# Designing a nanobody against a phage tail assembly protein

The starting design is a 125-residue nanobody that sits against the helices and loops of a phage tail assembly protein from Gammaproteobacteria. All structures and binding effects here are computed estimates that would need experimental confirmation.

Target sequence: MKKTSVTIKLEYPIEYGEETISEIVLKRPKGKHLRKLPAEMDMDDILLFAGELSDLTPAQIDELDAADITKIQEKISGFLERGQKTGKKPKG

Starting nanobody: QVQLVESGGGSVQAGGSLRLSCAASGQTFSIKEMGWFRQAPGKEREGVAALRVSSGSTYYADSVKGRFTVSLDNAKNTVYLQMNSLKPEDTALYYCAAVFLNLKNPLNSLLYTYWGQGTQVTVSA

Predicted starting complex, target first:
């Protein structure tokens, strides 16, 4: 089974109304997400991109602890990673 | 995953020079930015110098401009920090860092994912 998303357990759950959010699910980005991505990123860009890949609102994103933002950034970086390829196209 | 190993730290008198090295291994083809950061006791970690791999562009904190030079040897996956005209206020633990993103602010430590363990630089008056 190939994953189309990654789940991150929050070290510091966030409050939303009367519910507590203890995890965030990030979808793997597709062309529609990438066309919005700036060539250079700052923290605001990372948080906006995380919002696009999840169902969290900007208000919920704003409540994330810095430790959890670091986890999210690491996963986003991994999504954009070319992997351990040698830089050659696959045959086929 | 990237592993970063710093070397080249030590003690030197003010006015002296040191060259730090940071060897990267693992998924090195994915690295887009590499940077040097430092932290003195009781102070916040601060960005010192950074380099964008694709263009060779460099970025420096104002406090080190003209004295420090960051460079990259792509063949060895090694970034260097040449530190000249060292001052006692340069005394700190120096860290190498890397990330898989091009950054608007390459000296912002919060944007970096992979970190070395640090090498101590001590500059005596």
């Amino acid at each position: 089974m190939k994953k189309t998303s990654v789940t991150i357990k929050l070290e510091y759950p966030i409050e939303y109304g009367e519910e507590t959010i203890s995890e965030i699910v990030l979808k793997r980005p597709k062309g529609k997400h990438l066309r919005k991505l700036p060539a250079e990123m700052d923290m605001d860009d990372i948080l906006l991109f995380a919002g696009e890949l999840s169902d969290l609102t900007p208000a919920q994103i704003d409540e994330l602890d810095a430790a959890d933002i670091t986890k999210i950034q690491e996963k986003i970086s991994g999504f954009l990673e070319r992997g351990q390829k040698t830089g050659k196209k696959p045959k086929g | 995953q990237v592993q970063l190993v710093e070397s080249g730290g030590g003690s030197v008198q003010a006015g002296g020079s040191l060259r730090l090295s940071c060897a990267a291994s693992g998924q090195t083809f994915s690295i887009k930015e590499m940077g040097w950061f430092r932290q003195a006791p009781g102070k916040e970690r601060e960005g010192v110098a950074a380099l964008r791999v694709s263009s060779g562009s460099t970025y420096y904190a104002d406090s080190v401009k003209g004295r420090f030079t960051v460079s990259l040897d792509n063949a060895k996956n090694t970034v260097y920090l040449q530190m000249n005209s060292l001052k006692p206020e340069d005394t700190a633990l120096y860290y190498c860092a890397a990330v898989f993103l091009n950054l608007k602010n390459p000296l912002n430590s919060l944007l970096y994912t992979y970190w070395g363990q640090g090498t101590q630089v001590t500059v005596s008056a």

Numbering is sequential along each chain, and residues belong to the binder unless marked as the target's.

CDR3 supplies most of the contacts. Asn102 and Lys104 form backbone hydrogen bonds with target Met41, and Lys104 makes a salt bridge to target Asp45. Leu101 rests on target Ile46, while Phe100, Leu111 and Thr113 reach the target helix bearing Gln73, Glu74 and Ser77. In CDR1, Gln27 and Ser30 meet target Glu81; in CDR2, Arg52 pairs with target Glu40.

Each design is compared with the working design, the best so far, which is initially the starting nanobody.

## CDR3 and CDR1 along the target helices

Problem: Does Phe100Ile/Leu111Ile improve predicted binding?

Solution: No, predicted binding declines. Phe100 lay against target Ser77 and Glu81, and Leu111 against target Asp42 and Met43, but the mutant cannot be placed reliably. Isoleucine branches close to the backbone and may fit poorly at either site.

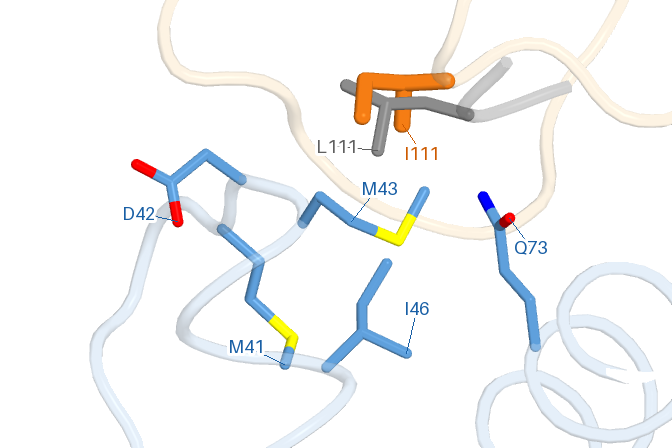
Leu111Ile near target Asp42, Met43 and Gln73, with the old side chain gray, the new one orange and target residues blue. Here and below, any dashes link polar atoms that lie close in one sampled model; the description keeps to bonds found in a majority of the models.

Problem: How does Ser30Arg affect predicted affinity?

Solution: Predicted affinity increases, and this becomes the working design. Arginine keeps serine's packing on target Glu81 and adds a salt bridge, so a long, positive side chain appears to suit this acidic patch. Elsewhere, Leu101 gains contact with target Gln73 and Phe100 leaves target Ser77.

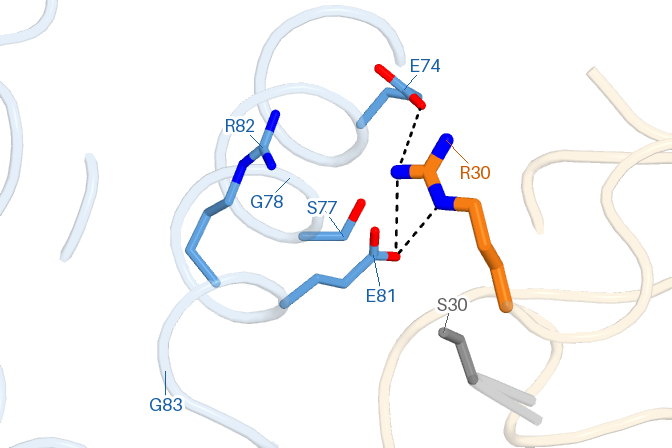
Ser30Arg near target Glu74, Ser77 and Glu81.

Problem: Is Leu111Pro predicted to bind more tightly than the working design?

Solution: Yes, more tightly, so Pro111 is carried forward. It gives up leucine's packing on target Asp42 and Met43 but keeps the backbone hydrogen bond to target Gln73. Contacts alone do not explain the gain; proline may stiffen the loop in a useful shape.

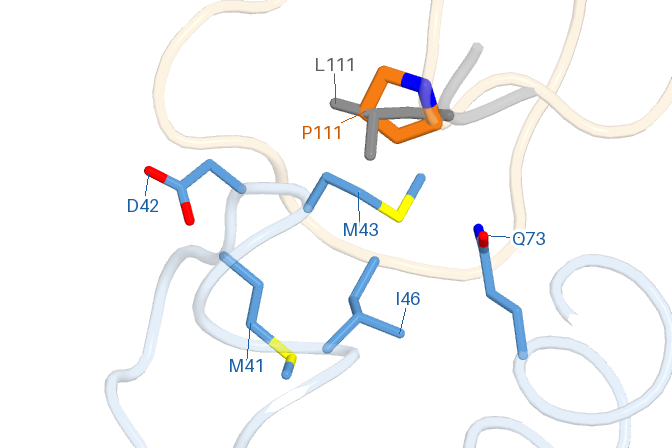
Leu111Pro near target Asp42, Met43 and Gln73.

Problem: Does Arg30Ser improve predicted binding?

Solution: No, predicted binding declines. Serine hydrogen-bonds to target Glu81 and packs against it, but loses the salt bridge and the hydrogen bond that Arg30 now makes to target Ser77. The reversal supports a role for arginine's charge and reach.

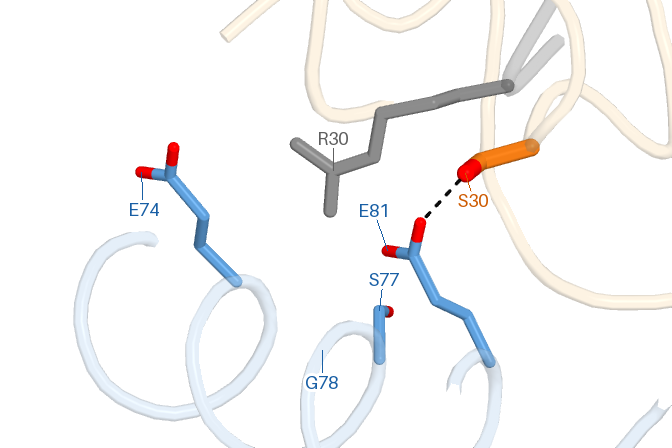
Arg30Ser near target Ser77 and Glu81.

Problem: What does Pro111Gln do to predicted affinity?

Solution: Predicted affinity falls sharply. Proline's backbone bonded to target Gln73, whereas the glutamine design has no dependable binding position. A flexible, polar residue may support this loop poorly.

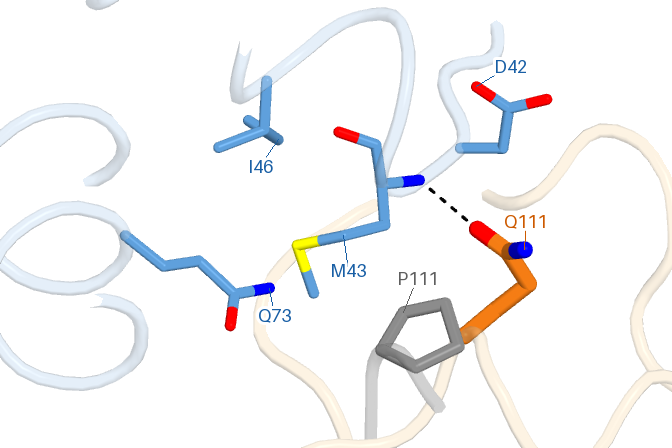
Pro111Gln near target Asp42, Met43 and Gln73.

## The acidic patches and the flanks of CDR3

Problem: Is Arg30Asp/Arg52Pro predicted to bind more tightly?

Solution: No, far less tightly, and its placement is uncertain. The arginines formed salt bridges with target Glu81 and Glu40, respectively. Aspartate may be repelled by the acidic helix, and proline may distort CDR2, but their effects cannot be separated.

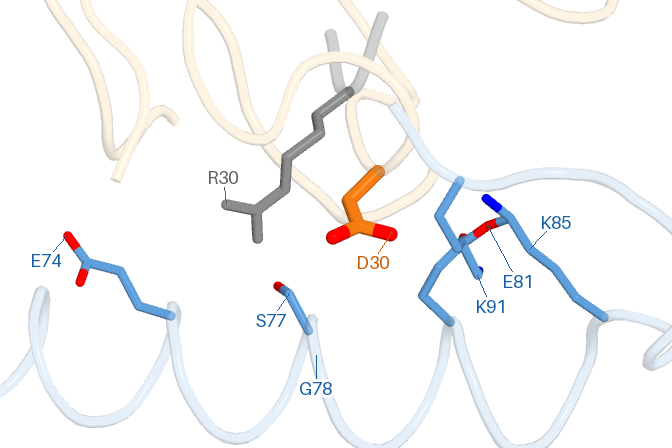
Arg30Asp near target Glu74, Ser77 and Glu81.

Problem: Does Phe100Glu/Leu110Val improve predicted binding?

Solution: No, predicted binding declines steeply. Phe100, by now resting on target Glu74, gives way to a glutamate that hydrogen-bonds to target Ser77. Valine only grazes target Met43, where leucine packed, and Tyr114 loses its hydrogen bond to target Glu74. Both charge repulsion and lost hydrophobic contact are plausible causes.

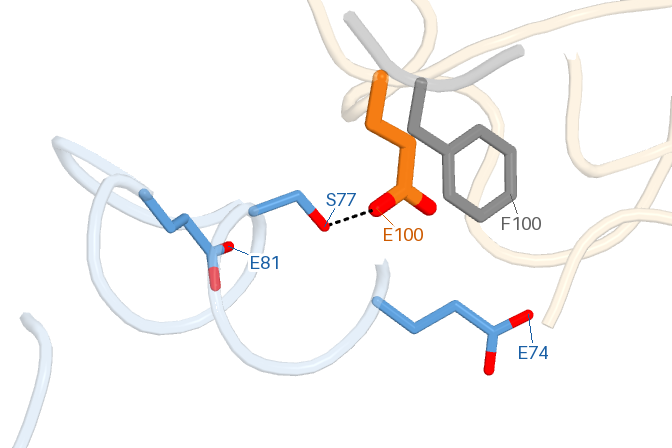
Phe100Glu near target Glu74, Ser77 and Glu81.

Problem: How does Pro111Asn affect predicted affinity?

Solution: Predicted affinity decreases. Asparagine trades the backbone bond with target Gln73 for hydrogen bonds to target Asp42 and the backbone of target Met43. Lys104 and Asn105 also bond to target Asp42, but Lys104 loses its backbone pairing with target Met41, and Leu101 leaves target Ser77. The new polar contacts apparently do not repay the rearrangement.

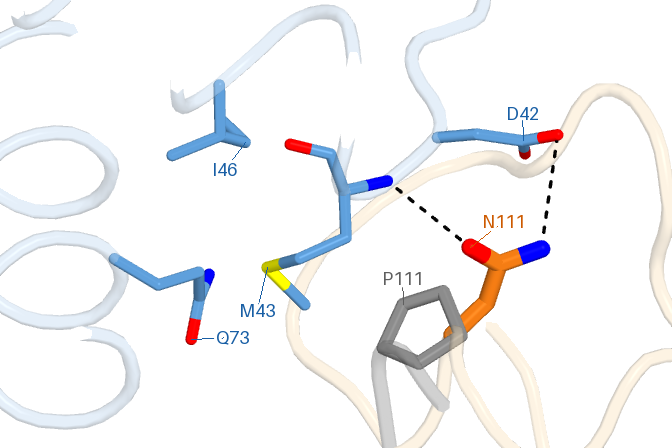
Pro111Asn near target Asp42, Met43 and Gln73.

Problem: Is Arg52Lys predicted to bind more tightly?

Solution: No, about as tightly, so Arg52 stays. Lysine preserves the salt bridge to target Glu40 without arginine's packing, and Leu101 loses contact with target Met41. Neither loss seems to matter much.

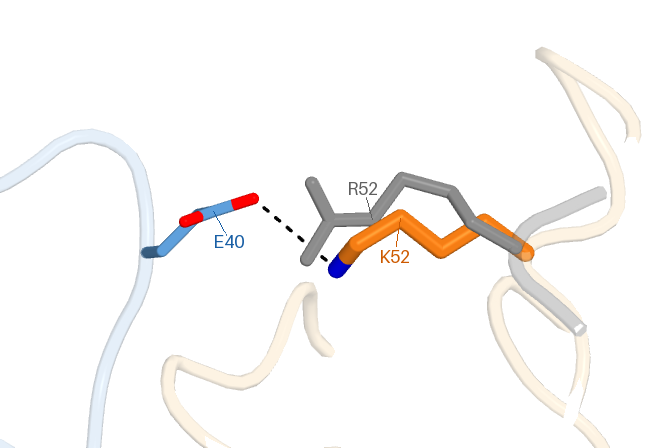
Arg52Lys beside target Glu40.

Problem: Does Phe100Leu/Thr113Ile improve predicted binding?

Solution: Yes, predicted binding improves, and both mutations enter the working design. Position 100 shifts from target Glu74 to target Ser77, while isoleucine keeps threonine's contacts with target Thr70 and Gln73. These aliphatic side chains may fit the helix surface better, though neither can take sole credit.

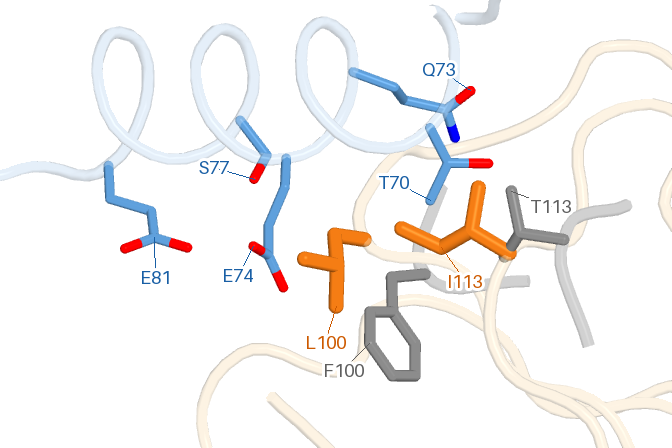
Phe100Leu/Thr113Ile near target Thr70, Gln73, Glu74 and Ser77.

Problem: What is the effect of Leu100Pro/Ile113Val on predicted affinity?

Solution: Predicted affinity drops greatly. Proline still touches target Ser77, while valine retains target Gln73 and exchanges target Thr70 for Glu74. Tyr114 loses its bond to target Glu74, Leu101 leaves target Ser77, and Arg52 stops packing on target Glu40. Such scattered losses suggest that the binder sits differently.

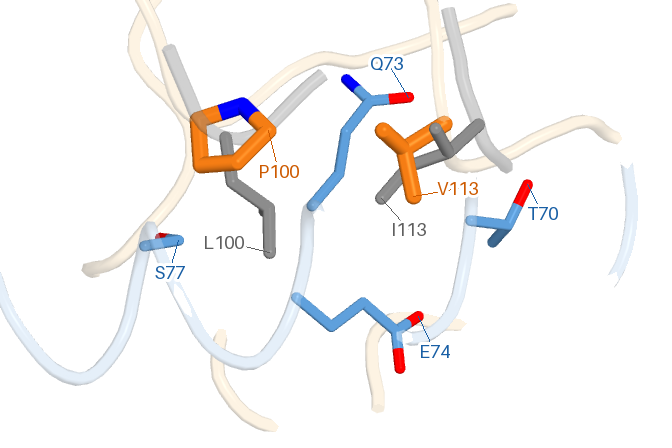
Leu100Pro/Ile113Val near target Thr70, Gln73, Glu74 and Ser77.

## The target's Glu40 loop and the facing helix

Problem: Is Arg52Phe/Lys104Pro predicted to bind more tightly?

Solution: No, much less tightly, with no trustworthy placement. The mutations remove the charges that paired with target Glu40 and Asp45. Lys104 also packed along target Glu40, Met41 and Asp42 and bonded to the Met41 backbone. Proline lacks a backbone NH and could disrupt that pairing, although phenylalanine may contribute too.

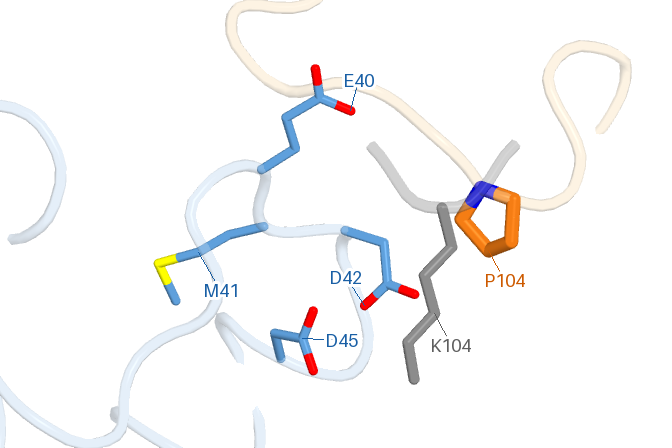
Lys104Pro near target Glu40, Met41, Asp42 and Asp45.

Problem: Does Arg52Ala/Asn102Ala improve predicted binding?

Solution: No, predicted binding is on a par, and neither mutation is kept. Ala52 loses the salt bridge and packing with target Glu40. Ala102 keeps the backbone bond to target Met41 and gains packing on target Glu40. Either the salt bridge is dispensable or Ala102 offsets its loss.

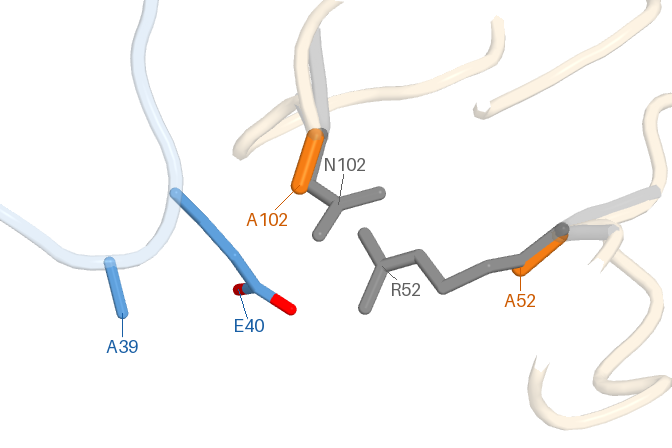
Arg52Ala/Asn102Ala near target Ala39 and Glu40.

Problem: How does Leu100Lys/Leu110Gln affect predicted affinity?

Solution: Predicted affinity decreases. Lysine exchanges packing on target Ser77 for a salt bridge to target Glu74, and glutamine scarcely reaches target Met43, where leucine rested. Asn102 gains contact with target Glu40, but Arg30 loses its salt bridge to target Glu81. One ionic pair thus replaces another, probably leaving the lost packing uncompensated.

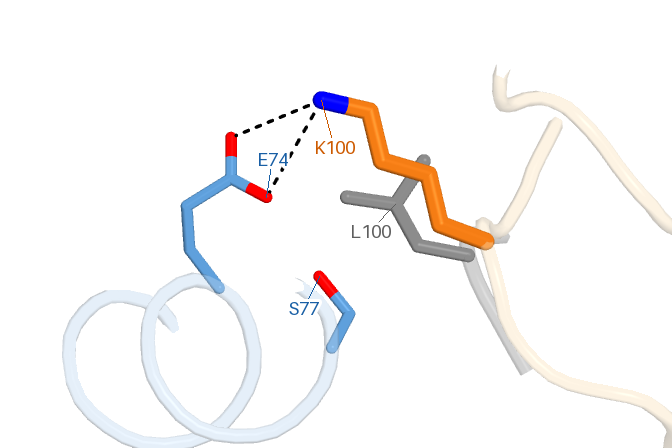
Leu100Lys near target Glu74 and Ser77.

Problem: Is Glu33Asp/Asn102Leu predicted to bind more tightly?

Solution: Yes, more tightly, and both mutations are kept. Leucine preserves the backbone bond to target Met41 and packs on target Glu40, a contact Arg52 gives up. Position 33 has no lasting target contact before or after. Leucine covering the glutamate's nonpolar stem is a plausible explanation, but an indirect effect of Asp33 remains possible.

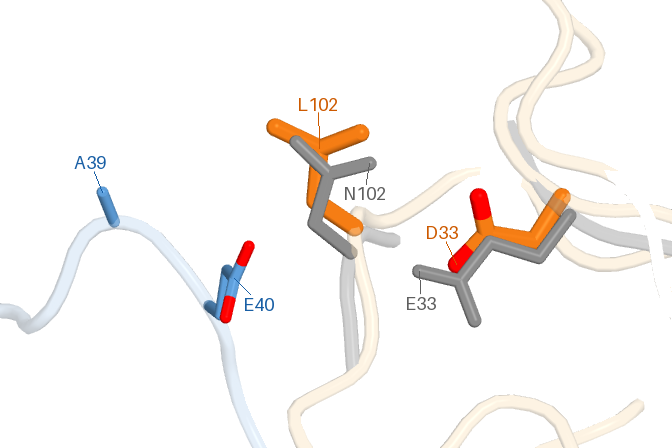
Glu33Asp/Asn102Leu near target Ala39 and Glu40.

Problem: Does Arg30Ile/Leu102Pro improve predicted binding?

Solution: No, predicted binding declines. Arg30 by now bridges target Glu74 and Glu81 and hydrogen-bonds to target Ser77, which isoleucine merely brushes. Pro102 keeps the backbone bond to target Met41 but loses packing on target Glu40. Lys32 pairs with target Glu81, Leu100 reaches target Glu74 and Leu101 reaches target Ile76, apparently without making up the difference.

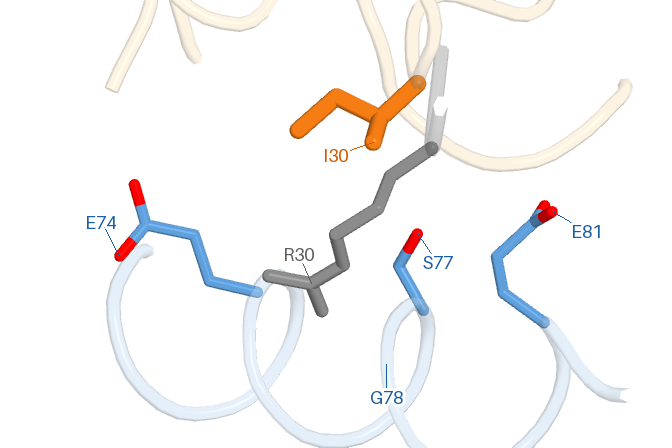
Arg30Ile near target Glu74, Ser77 and Glu81.

## What the target asks of a binder

The best design carries Ser30Arg/Glu33Asp/Phe100Leu/Asn102Leu/Leu111Pro/Thr113Ile. It is predicted to bind far better than the starting nanobody, with a confidently modelled interface.

Final nanobody: QVQLVESGGGSVQAGGSLRLSCAASGQTFRIKDMGWFRQAPGKEREGVAALRVSSGSTYYADSVKGRFTVSLDNAKNTVYLQMNSLKPEDTALYYCAAVLLLLKNPLNSLPYIYWGQGTQVTVSA

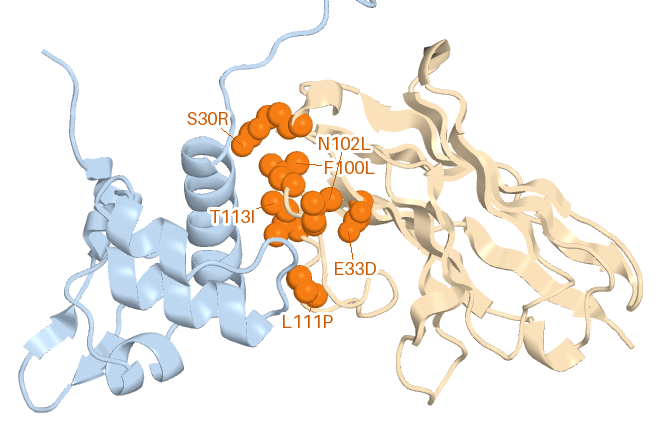
The final complex, with the target pale blue, the binder pale orange and side chains that differ from the start as orange spheres.

The predictions favor arginine at position 30, spanning target Glu74, Ser77 and Glu81, and proline at 111, whose backbone bonds to target Gln73. Single mutations support both choices.

Paired mutations suggest a preference for aliphatic packing around them: Leu100 on target Ser77, Leu102 on target Glu40, Leu110 on target Met43 and Ile113 on target Thr70, Gln73 and Glu74. Leu101, never varied, lies against target Met41, Ile46, Gln73 and Ser77, while Tyr114 bonds to target Glu74. The favored designs also retain the backbone pairing of positions 102 and 104 with target Met41, and the salt bridge from Lys104 to target Asp45. Position 52 is more forgiving, accepting lysine and, alongside Ala102, alanine.

The predictions disfavor serine at 30 and asparagine or glutamine at 111. With less certainty, because they come in pairs, they also disfavor acidic or isoleucine replacements at 30, charges at 100, smaller or polar residues at 110, and proline at 52, 100, 102 or 104.